# Antibody Fv design against an HVO-0163 helix-turn-helix protein

The target is the HVO-0163 N-terminal HTH domain-containing protein from Pyrobaculum.

Target sequence: MTGASILHYLRTCPGPHFRELVRELSLPVGTAQYWVTKLLQTREIYVVDLAQRPRYFPSGLDEVTAAAIYVVREARLRPSVVRQLATYVSREALRRAVAYPCVQRDLVDVFMELFWQL

Starting Fv, numbered sequentially along each chain: VH: EVKLLESGPGLVAPSESLSITCTISGFSLTNFSVSWIRQPPGKGLEWLGVIYSNGKKLFNSLFKSRLSITRDNSKSQVFLEMDSLQTDDTAMYYCAKLALFHIINYWGQGTSVTVSS VL: EIVMTQSPKFMSTSIGDRVNITCKATQNIKGPVTWYQQKPGQSPQALIFLASQRFTGVPARFTGSGSGTDFTLTINNVKSEDLADYFCLQNFKGLMTFGSGTKLEIK

Here is the predicted structure of the unmutated complex.
């Protein structure tokens, strides 16, 4: 039940950090940690740990689309990185990424932030 | 915990073939790509090739005619085969995990291969 | 054919110094540039990705900069544990080329 809810969330809104999972699903931290660990062990999800905080993705999501999602979601939190990361994501991968409503919302927020700064 | 462990023959006679196994843990080969790199004694690093998470491969053109990279996802293993070894193929051989953006983020400990009569 | 040339090949420095290691490509690469540290007897360890982003756990005294053909790894406030070889790596359309390497010694 809780594991299925986490997996469903990640399939519809891929690339959150752990705190977002806890917040969006209203889960106790220990319960969320237990089920994330189980899903990693069964390979139903995977984790990306490049910089500061890990991001979680459903298995089956290709690494090129996951990279585009990573860029948008990092730029939403850290807009200063958008220039450095955006050169490594193809236009096609970005189109696939914004097919996820939460990723599309994050991209819109990034554009609005950049627009205000101009 | 991400780990990669290379296992190879140690010593290979000239003109023979090399087989190295990379056993991985902490990630799935269906989610992340694995690259092979070597380092001749006292020299720099040479990229050999990659097997991507979707199973496609790409090789350094200098080695392409002699290389084969395969994998067994259920065993969490990646295999390097190299033909017609010569003494200048003596090196430390590494497998490495690629993160997103095809960036190498974890290296194995390496396995030493010596090509000698 | 892309060649990554590092300079200097060798550098001797003192604890507390600032060190710059340069990596130059033969043509404008639009792929990511990554920096690695290889301590004696060890496999390489990741330092910097995408030219300027630190990998998790890398001390802030390591910084990366540059674009186009010229890239720099800067080590501020050098410590004795920074004794290592340093390599840049570029990826161009999936093809990877390592820099020639820089050996850093501590006086």
């Amino acid at each position: 039940m809780t594991g299925a809810s986490i997996l469903h969330y990640l399939r519809t809104c891929p690339g959150p950090h752990f705190r977002e999972l806890v917040r969006e699903l209203s889960l106790p931290v220990g319960t969320a940690q237990y089920w994330v660990t189980k899903l990693l062990q069964t390979r139903e999800i995977y984790v990306v740990d490049l910089a500061q905080r890990p991001r979680y993705f459903p298995s089956g999501l290709d690494e090129v689309t996951a990279a585009a999602i990573y860029v948008v979601r990092e730029a939403r939190l850290r807009p200063s990185v958008v220039r450095q990361l955006a050169t490594y994501v193809s236009r096609e991968a970005l189109r696939r990424a914004v097919a996820y409503p939460c990723v599309q919302r994050d991209l819109v927020d990034v554009f609005m932030e950049l627009f205000w700064q101009l | 915990e991400v780990k990669l462990l290379e296992s190879g023959p140690g010593l290979v006679a000239p003109s023979e073939s090399l087989s190295i196994t990379c056993t991985i843990s902490g990630f799935s080969l269906t989610n992340f790509s694995v690259s092979w790199i070597r380092q001749p004694p006292g020299k720099g690093l040479e990229w050999l090739g990659v097997i991507y998470s979707n199973g496609k491969k790409l090789f350094n053109s200098l080695f392409k005619s002699r290389l084969s990279i395969t994998r067994d996802n259920s065993k969490s293993q990646v295999f390097l085969e190299m033909d017609s070894l010569q003494t200048d193929d003596t090196a430390m051989y590494y497998c490495a995990k690629l993160a997103l953006f095809h960036i190498i983020n974890y290296w194995g400990q390496g396995t030493s291969v010596t090509v000698s009569s | 054919e892309i060649v990554m040339t590092q300079s200097p090949k060798f550098m001797s420095t003192s604890i507390g110094d600032r060190v710059n290691i340069t990596c130059k490509a033969t043509q404008n690469i639009k792929g990511p540039v990554t920096w690695y540290q290889q301590k004696p007897g060890q496999s390489p360890q990741a330092l910097i990705f995408l030219a300027s982003q630190r990998f998790t756990g890398v001390p802030a005294r390591f910084t990366g900069s540059g674009s186009g053909t010229d890239f720099t790894l800067t080590i501020n406030n050098v410590k004795s544990e920074d004794l290592a070889d340093y390599f840049c790596l570029q990826n161009f359309k999936g093809l990877m080329t390592f820099g020639s390497g820089t050996k850093l010694e501590i006086k």

All structures and outcomes here are computed predictions, untested by experiment.

## Candidate 1

Heavy-chain S33E replaces a serine hydrogen-bonded to target E63, and light-chain S52I one that grazes target Q84. The candidate scores far below the starting design, which remains the reference. No reliable pose emerges. Repulsion between the new glutamate and E63 is plausible, though neither mutation is tested alone.

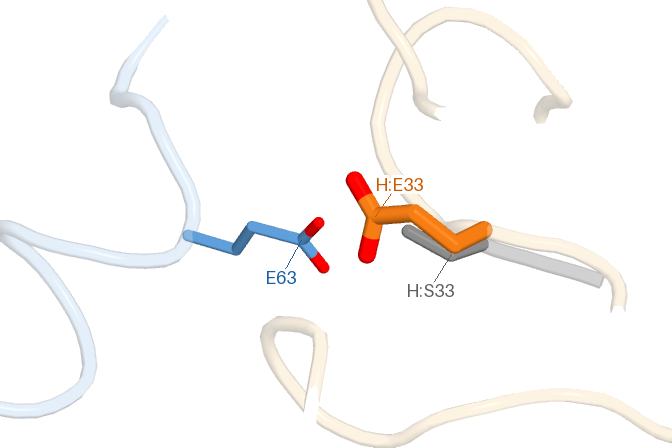
Heavy-chain S33E near target E63, overlaid on the reference pose, with the old side chain gray, the new one orange and the target blue. Throughout, dashed lines are the polar contacts of just the one model drawn; the text goes by what most predictions agree on, which may be fewer bonds.

## Candidate 2

Heavy-chain N31P changes a CDR-H1 residue lying against target Y46. It scores below the reference, with an uncertain pose. Proline restricts the backbone and cannot donate hydrogen bonds, which may unsettle the loop.

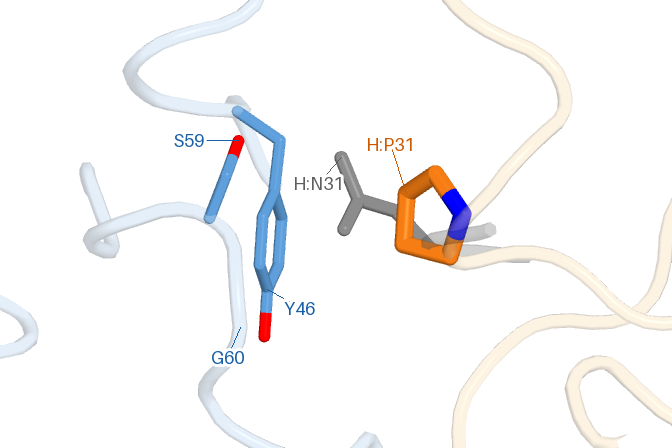
Heavy-chain N31P, overlaid on the reference pose, with target Y46, S59 and G60.

## Candidate 3

Light-chain L50V shortens a CDR-L2 side chain resting on target L85 and Y88. Scoring far above the reference, it takes over that role. Valine contacts target Q84 and L85, and light-chain T56 gains a hydrogen bond to the backbone of target Q52. The compact side chain may seat the loop better against the helix.

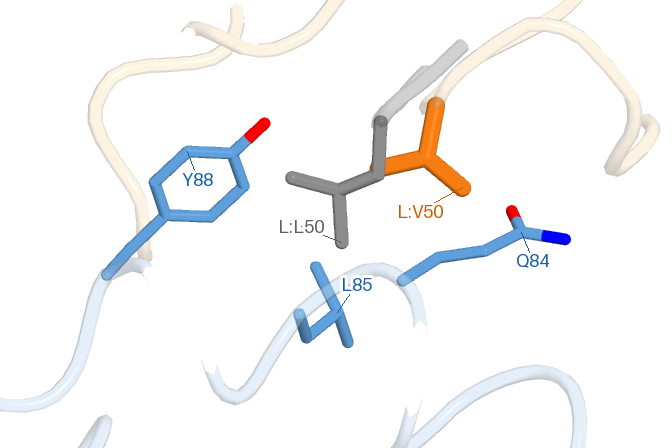
Light-chain L50V with target Q84, L85 and Y88.

## Candidate 4

Heavy-chain N31W replaces an asparagine that touches target Y46 and now also hydrogen-bonds to target S59. The result is far below the reference, without a dependable pose. Tryptophan probably cannot fit here or reproduce that bond.

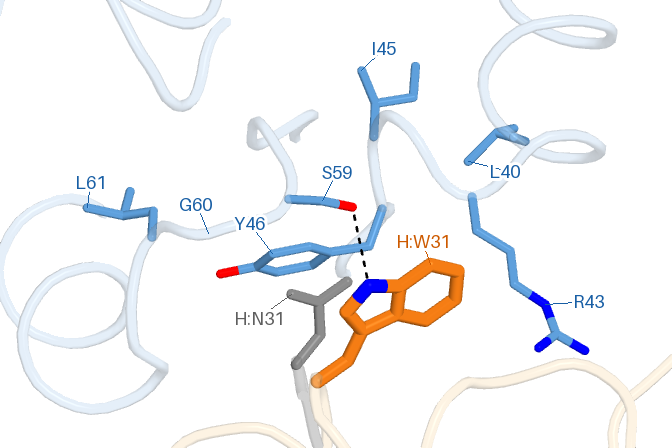
Heavy-chain N31W with target L40, R43, I45, Y46, S59, G60 and L61.

## Candidate 5

Heavy-chain H102G removes a hydrogen bond to target E63, heavy-chain I103M changes a residue without stable contacts, and light-chain P32S replaces a proline against target Y88. Together they score far below the reference.

G102 makes no lasting contact, M103 brushes Y88 and S32 still lies against it. The light chain gains contacts with target Q84, T87 and Y88. Adding glycine and removing proline may loosen both loops enough to outweigh those gains.

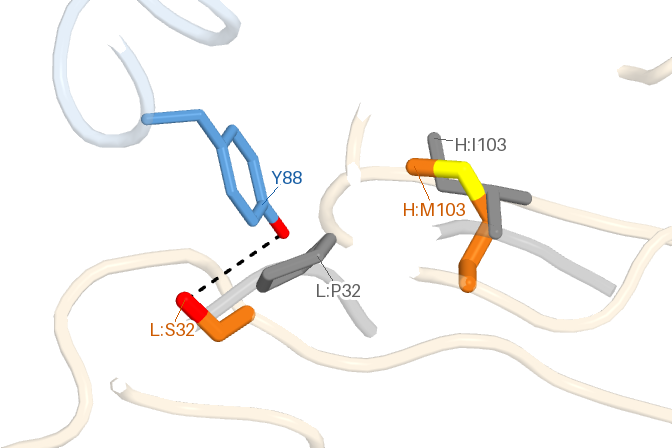
Light-chain P32S and heavy-chain I103M with target Y88.

## Candidate 6

Heavy-chain N31Y alters the contact with target Y46 and S59. It comes with light-chain Q53T, which rests on target V81, and F55L, which skims target L50. This set falls far below the reference and yields no trustworthy pose. A bulky ring at 31 is again suspect, though the light-chain mutations may contribute.

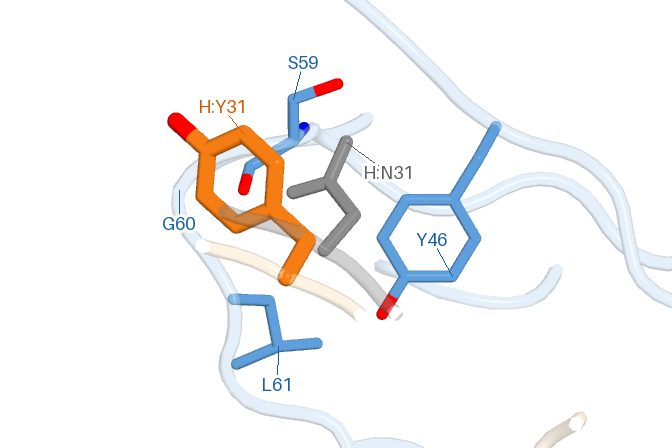
Heavy-chain N31Y with target Y46, S59, G60 and L61.

## Candidate 7

Heavy-chain F32L replaces a ring against target Y46 and V48, while light-chain F49G removes a framework ring against target L50 and A51. The pair scores far below the reference, and its placement is unresolved. Shrinking both side chains likely sacrifices too much hydrophobic packing.

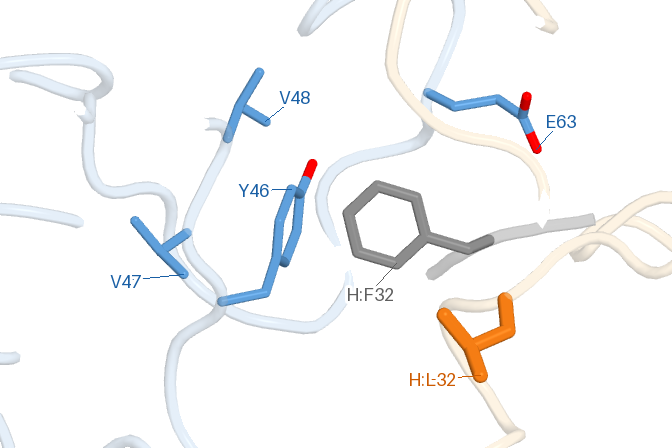
Heavy-chain F32L, overlaid on the reference pose, with target Y46, V47, V48 and E63.

## Candidate 8

Heavy-chain F101H changes a CDR-H3 residue contacting target L50, A67, Y70, V71, L85 and Y88. Light-chain K30R and F55Y alter glancing contacts with target T87 and L50, respectively. The score is far below the reference's, with no reliable pose. Polar histidine may be a poor match for this largely hydrophobic patch.

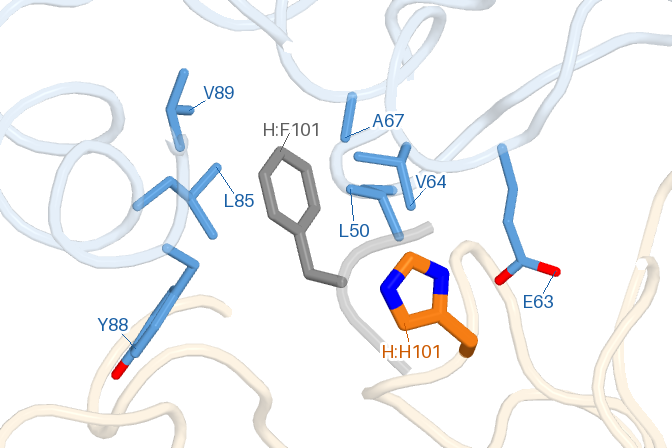
Heavy-chain F101H, overlaid on the reference pose, with target L50, E63, V64, A67, L85, Y88 and V89.

## Candidate 9

Heavy-chain L100M replaces a leucine against target V48, E63, A66 and A67. Heavy-chain S28G and light-chain K30Q change residues grazing target R43 and T87, respectively. The candidate lands far below the reference.

Methionine leaves E63 and reaches target F57 and Y70, while G28 and Q30 remain peripheral. Light-chain T56 loses its hydrogen bond to target D49. These shifts do not clearly explain so large a drop.

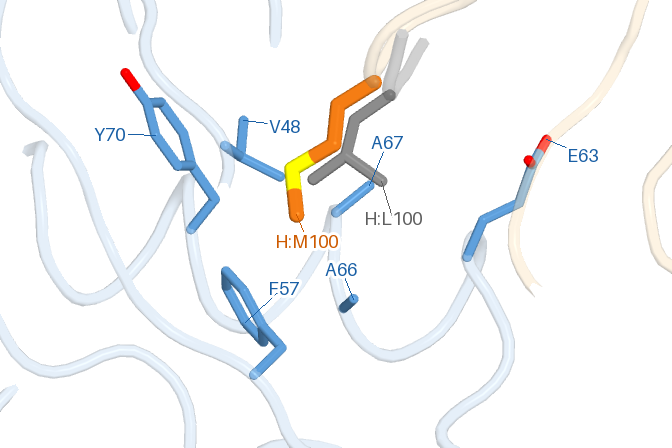
Heavy-chain L100M with target V48, F57, E63, A66, A67 and Y70.

## Candidate 10

Heavy-chain H102R replaces the histidine hydrogen-bonded to target E63. It scores about level with the reference, which is kept. Arginine forms no persistent contact despite its complementary charge, suggesting that this bond is dispensable.

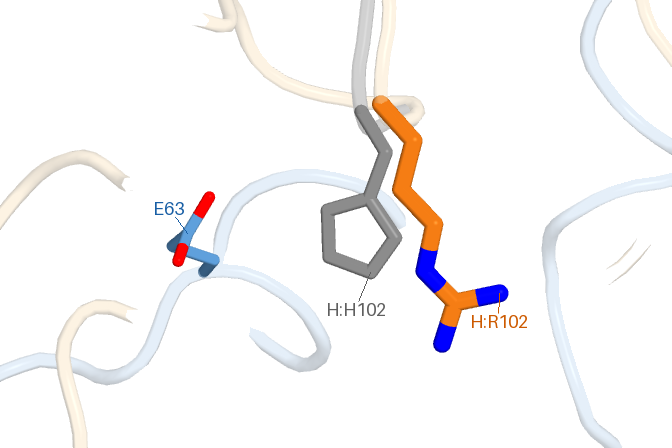
Heavy-chain H102R with target E63.

## Candidate 11

Heavy-chain F101K replaces the ring on the hydrophobic patch around target A67, Y70 and L85. Light-chain G31F enlarges a residue just touching target Y88. They score far below the reference and leave the pose uncertain. Burying lysine's charge is probably costly, and the new phenylalanine may crowd CDR-L1.

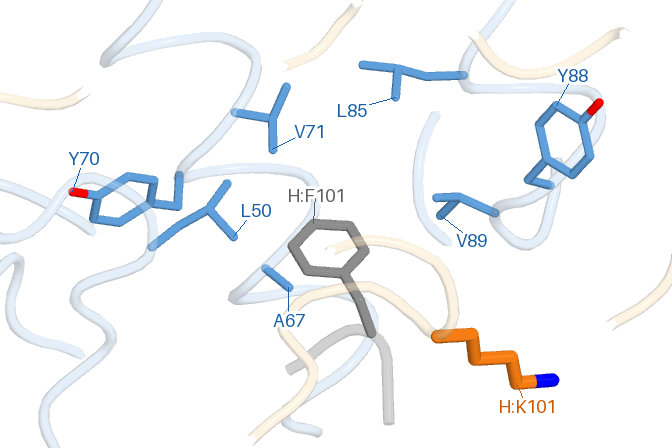
Heavy-chain F101K with target L50, A67, Y70, V71, L85, Y88 and V89.

## Candidate 12

Heavy-chain F32N changes the ring against target Y46 and V48, and light-chain G31V the glycine brushing target Y88. This pair also ends far below the reference, with no convincing pose. Asparagine offers little hydrophobic surface, and branched valine may strain the loop.

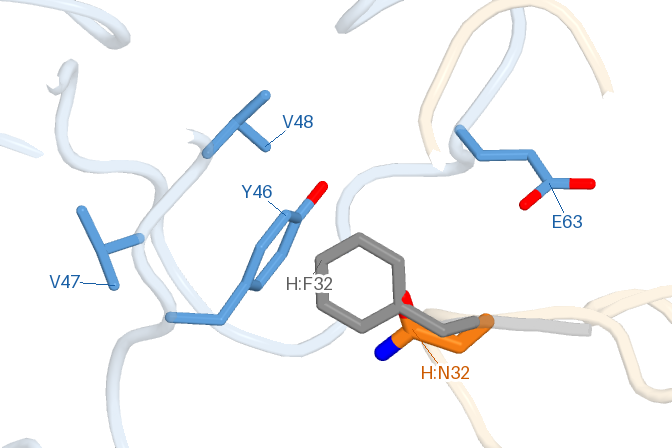
Heavy-chain F32N with target Y46, V47, V48 and E63.

## Candidate 13

Heavy-chain H102R again changes a partner of target E63. Light-chain K30I alters a faint contact with target T87, and light-chain V50L restores leucine against target Q84 and L85. The combination scores far below the reference.

R102 has no stable contact, I30 rests on T87, and the leucine keeps both neighbors. Light-chain N91 gains a hydrogen bond to target Y88, but light-chain T56 loses its hydrogen bonds to target D49 and Q52 and its packing against Q52. Since H102R alone is neutral, the light-chain mutations are the likelier cause.

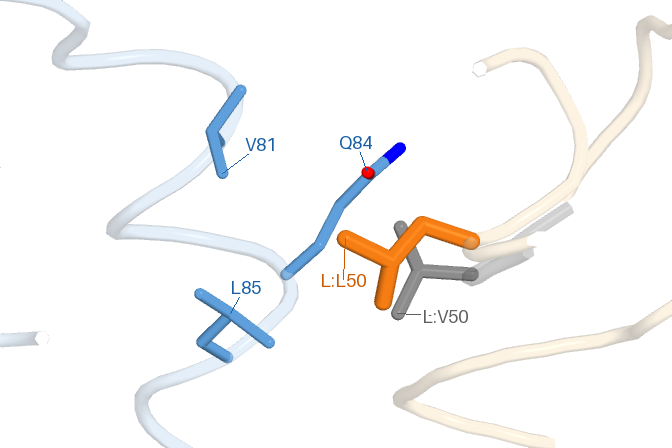
Light-chain V50L with target V81, Q84 and L85.

## Candidate 14

Heavy-chain S33D changes a hydrogen-bond partner of target E63, and heavy-chain L100F enlarges the residue against target V48, E63, A66 and A67. Light-chain T56N replaces a threonine bonded to target D49 and Q52. The outcome is far below the reference, with no settled pose. An acid beside E63 is again suspect, but all three mutations disturb established contacts.

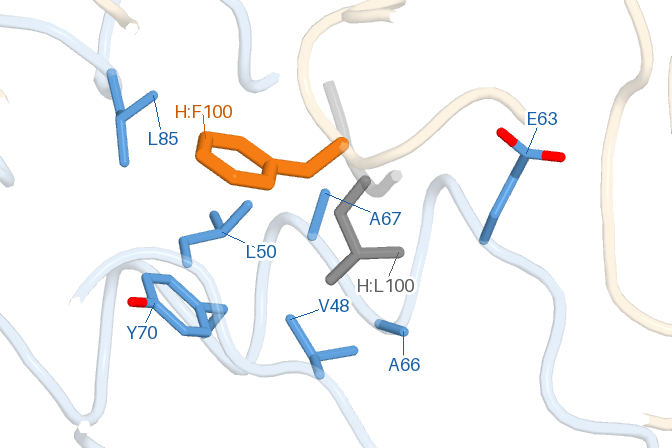
Heavy-chain L100F, overlaid on the reference pose, with target V48, L50, E63, A66, A67, Y70 and L85.

## Candidate 15

Heavy-chain H102R, at the target E63 contact, and light-chain V50L, against target Q84 and L85, now accompany light-chain K93N, at a position without stable contacts. This candidate scores below the reference.

Neither R102 nor N93 engages the target steadily. The leucine retains only L85, and light-chain N91 again bonds to target Y88. The drop fits the preference for valine seen in candidate 3.

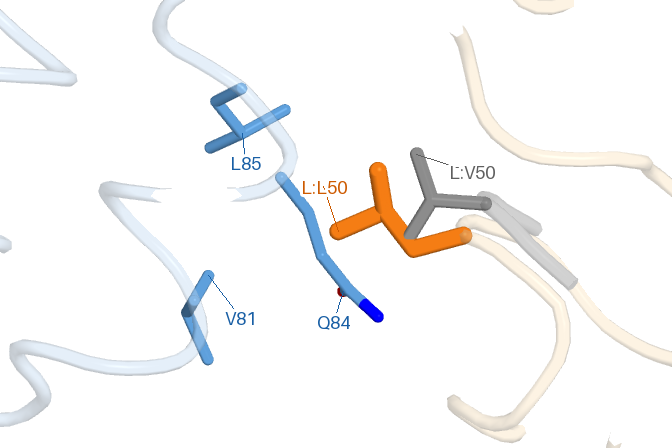
Light-chain V50L with target V81, Q84 and L85.

## Candidate 16

Heavy-chain A99V enlarges a residue skimming target L50 and E63, while heavy-chain F101L replaces the ring spanning target L50, A67, Y70, V71, L85 and Y88. The pair scores above the reference and replaces it.

V99 rests on target L50, and L101 moves to target E63 and V64. Heavy-chain L100 trades target V48, E63 and A66 for L50 and Y70, and heavy-chain H102 meets target Y88. CDR-H3 appears to repack while keeping the patch covered, though neither mutation can be credited alone.

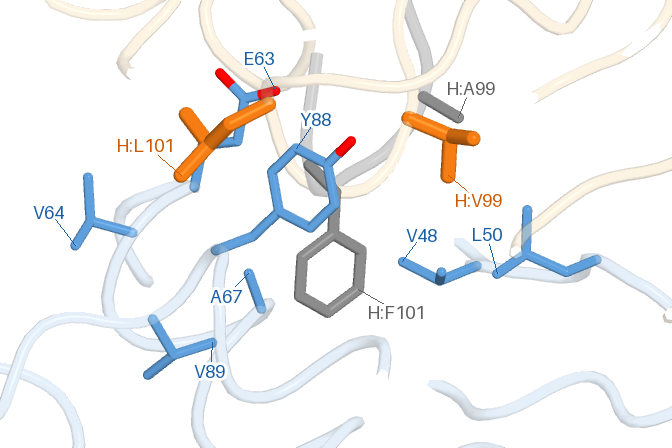
Heavy-chain F101L and A99V with target V48, L50, E63, V64, A67, Y88 and V89.

## Candidate 17

Heavy-chain N54D changes a residue without stable contacts. Light-chain G31S alters one grazing target T87, and light-chain N91I one lying against target Y88. This set scores above the reference and is carried forward.

S31 lightly touches T87 and Y88, while D54 and I91 make no lasting contact. Light-chain T56 loses a backbone hydrogen bond to target L50. The contacts do not explain the gain.

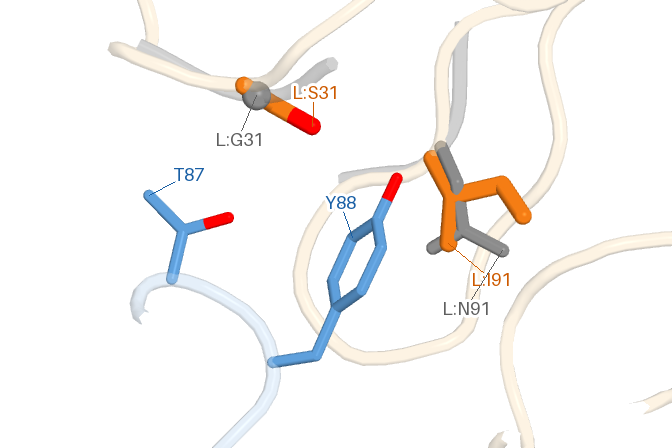
Light-chain G31S and N91I with target T87 and Y88.

## Final design

Candidate 17 is the best overall, scoring far above the start with a confidently predicted interface. It carries heavy-chain N54D, A99V and F101L, and light-chain G31S, L50V and N91I.

Final sequence: VH: EVKLLESGPGLVAPSESLSITCTISGFSLTNFSVSWIRQPPGKGLEWLGVIYSDGKKLFNSLFKSRLSITRDNSKSQVFLEMDSLQTDDTAMYYCAKLVLLHIINYWGQGTSVTVSS VL: EIVMTQSPKFMSTSIGDRVNITCKATQNIKSPVTWYQQKPGQSPQALIFVASQRFTGVPARFTGSGSGTDFTLTINNVKSEDLADYFCLQIFKGLMTFGSGTKLEIK

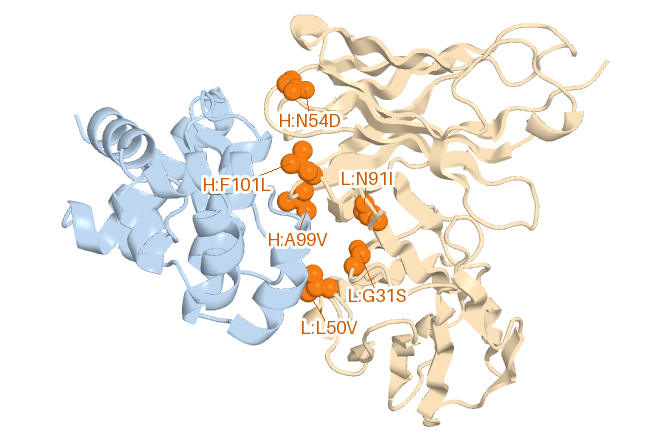
The final complex, with the target pale blue, the binder pale orange and side chains that differ from the start as orange spheres.

## What the target wants

The predictions favor hydrophobic coverage of target L50, V64, A67, Y70 and Y88, largely by heavy-chain L100, L101, H102 and I103. Aromatic residues at heavy-chain 32 and light-chain 49 cover target Y46, V48, L50 and A51. Against target Q84, L85 and Y88, valine at light-chain 50 is preferred to leucine, the only gain traced to a single mutation.

Small or neutral polar side chains supply the modelled hydrogen bonds: heavy-chain S33 and S53 to target E63, light-chain Q53 to target R78, and light-chain T56 to the backbone of target Q52. Heavy-chain 31 favors asparagine beside target Y46, while heavy-chain 102 tolerates arginine.

The predictions disfavor proline or tryptophan at heavy-chain 31. Less certainly, because the mutations come in combinations, they argue against tyrosine there, acids at heavy-chain 33, polar or charged residues at heavy-chain 101, loss of the rings at heavy-chain 32 and light-chain 49, and bulky or branched residues at light-chain 31.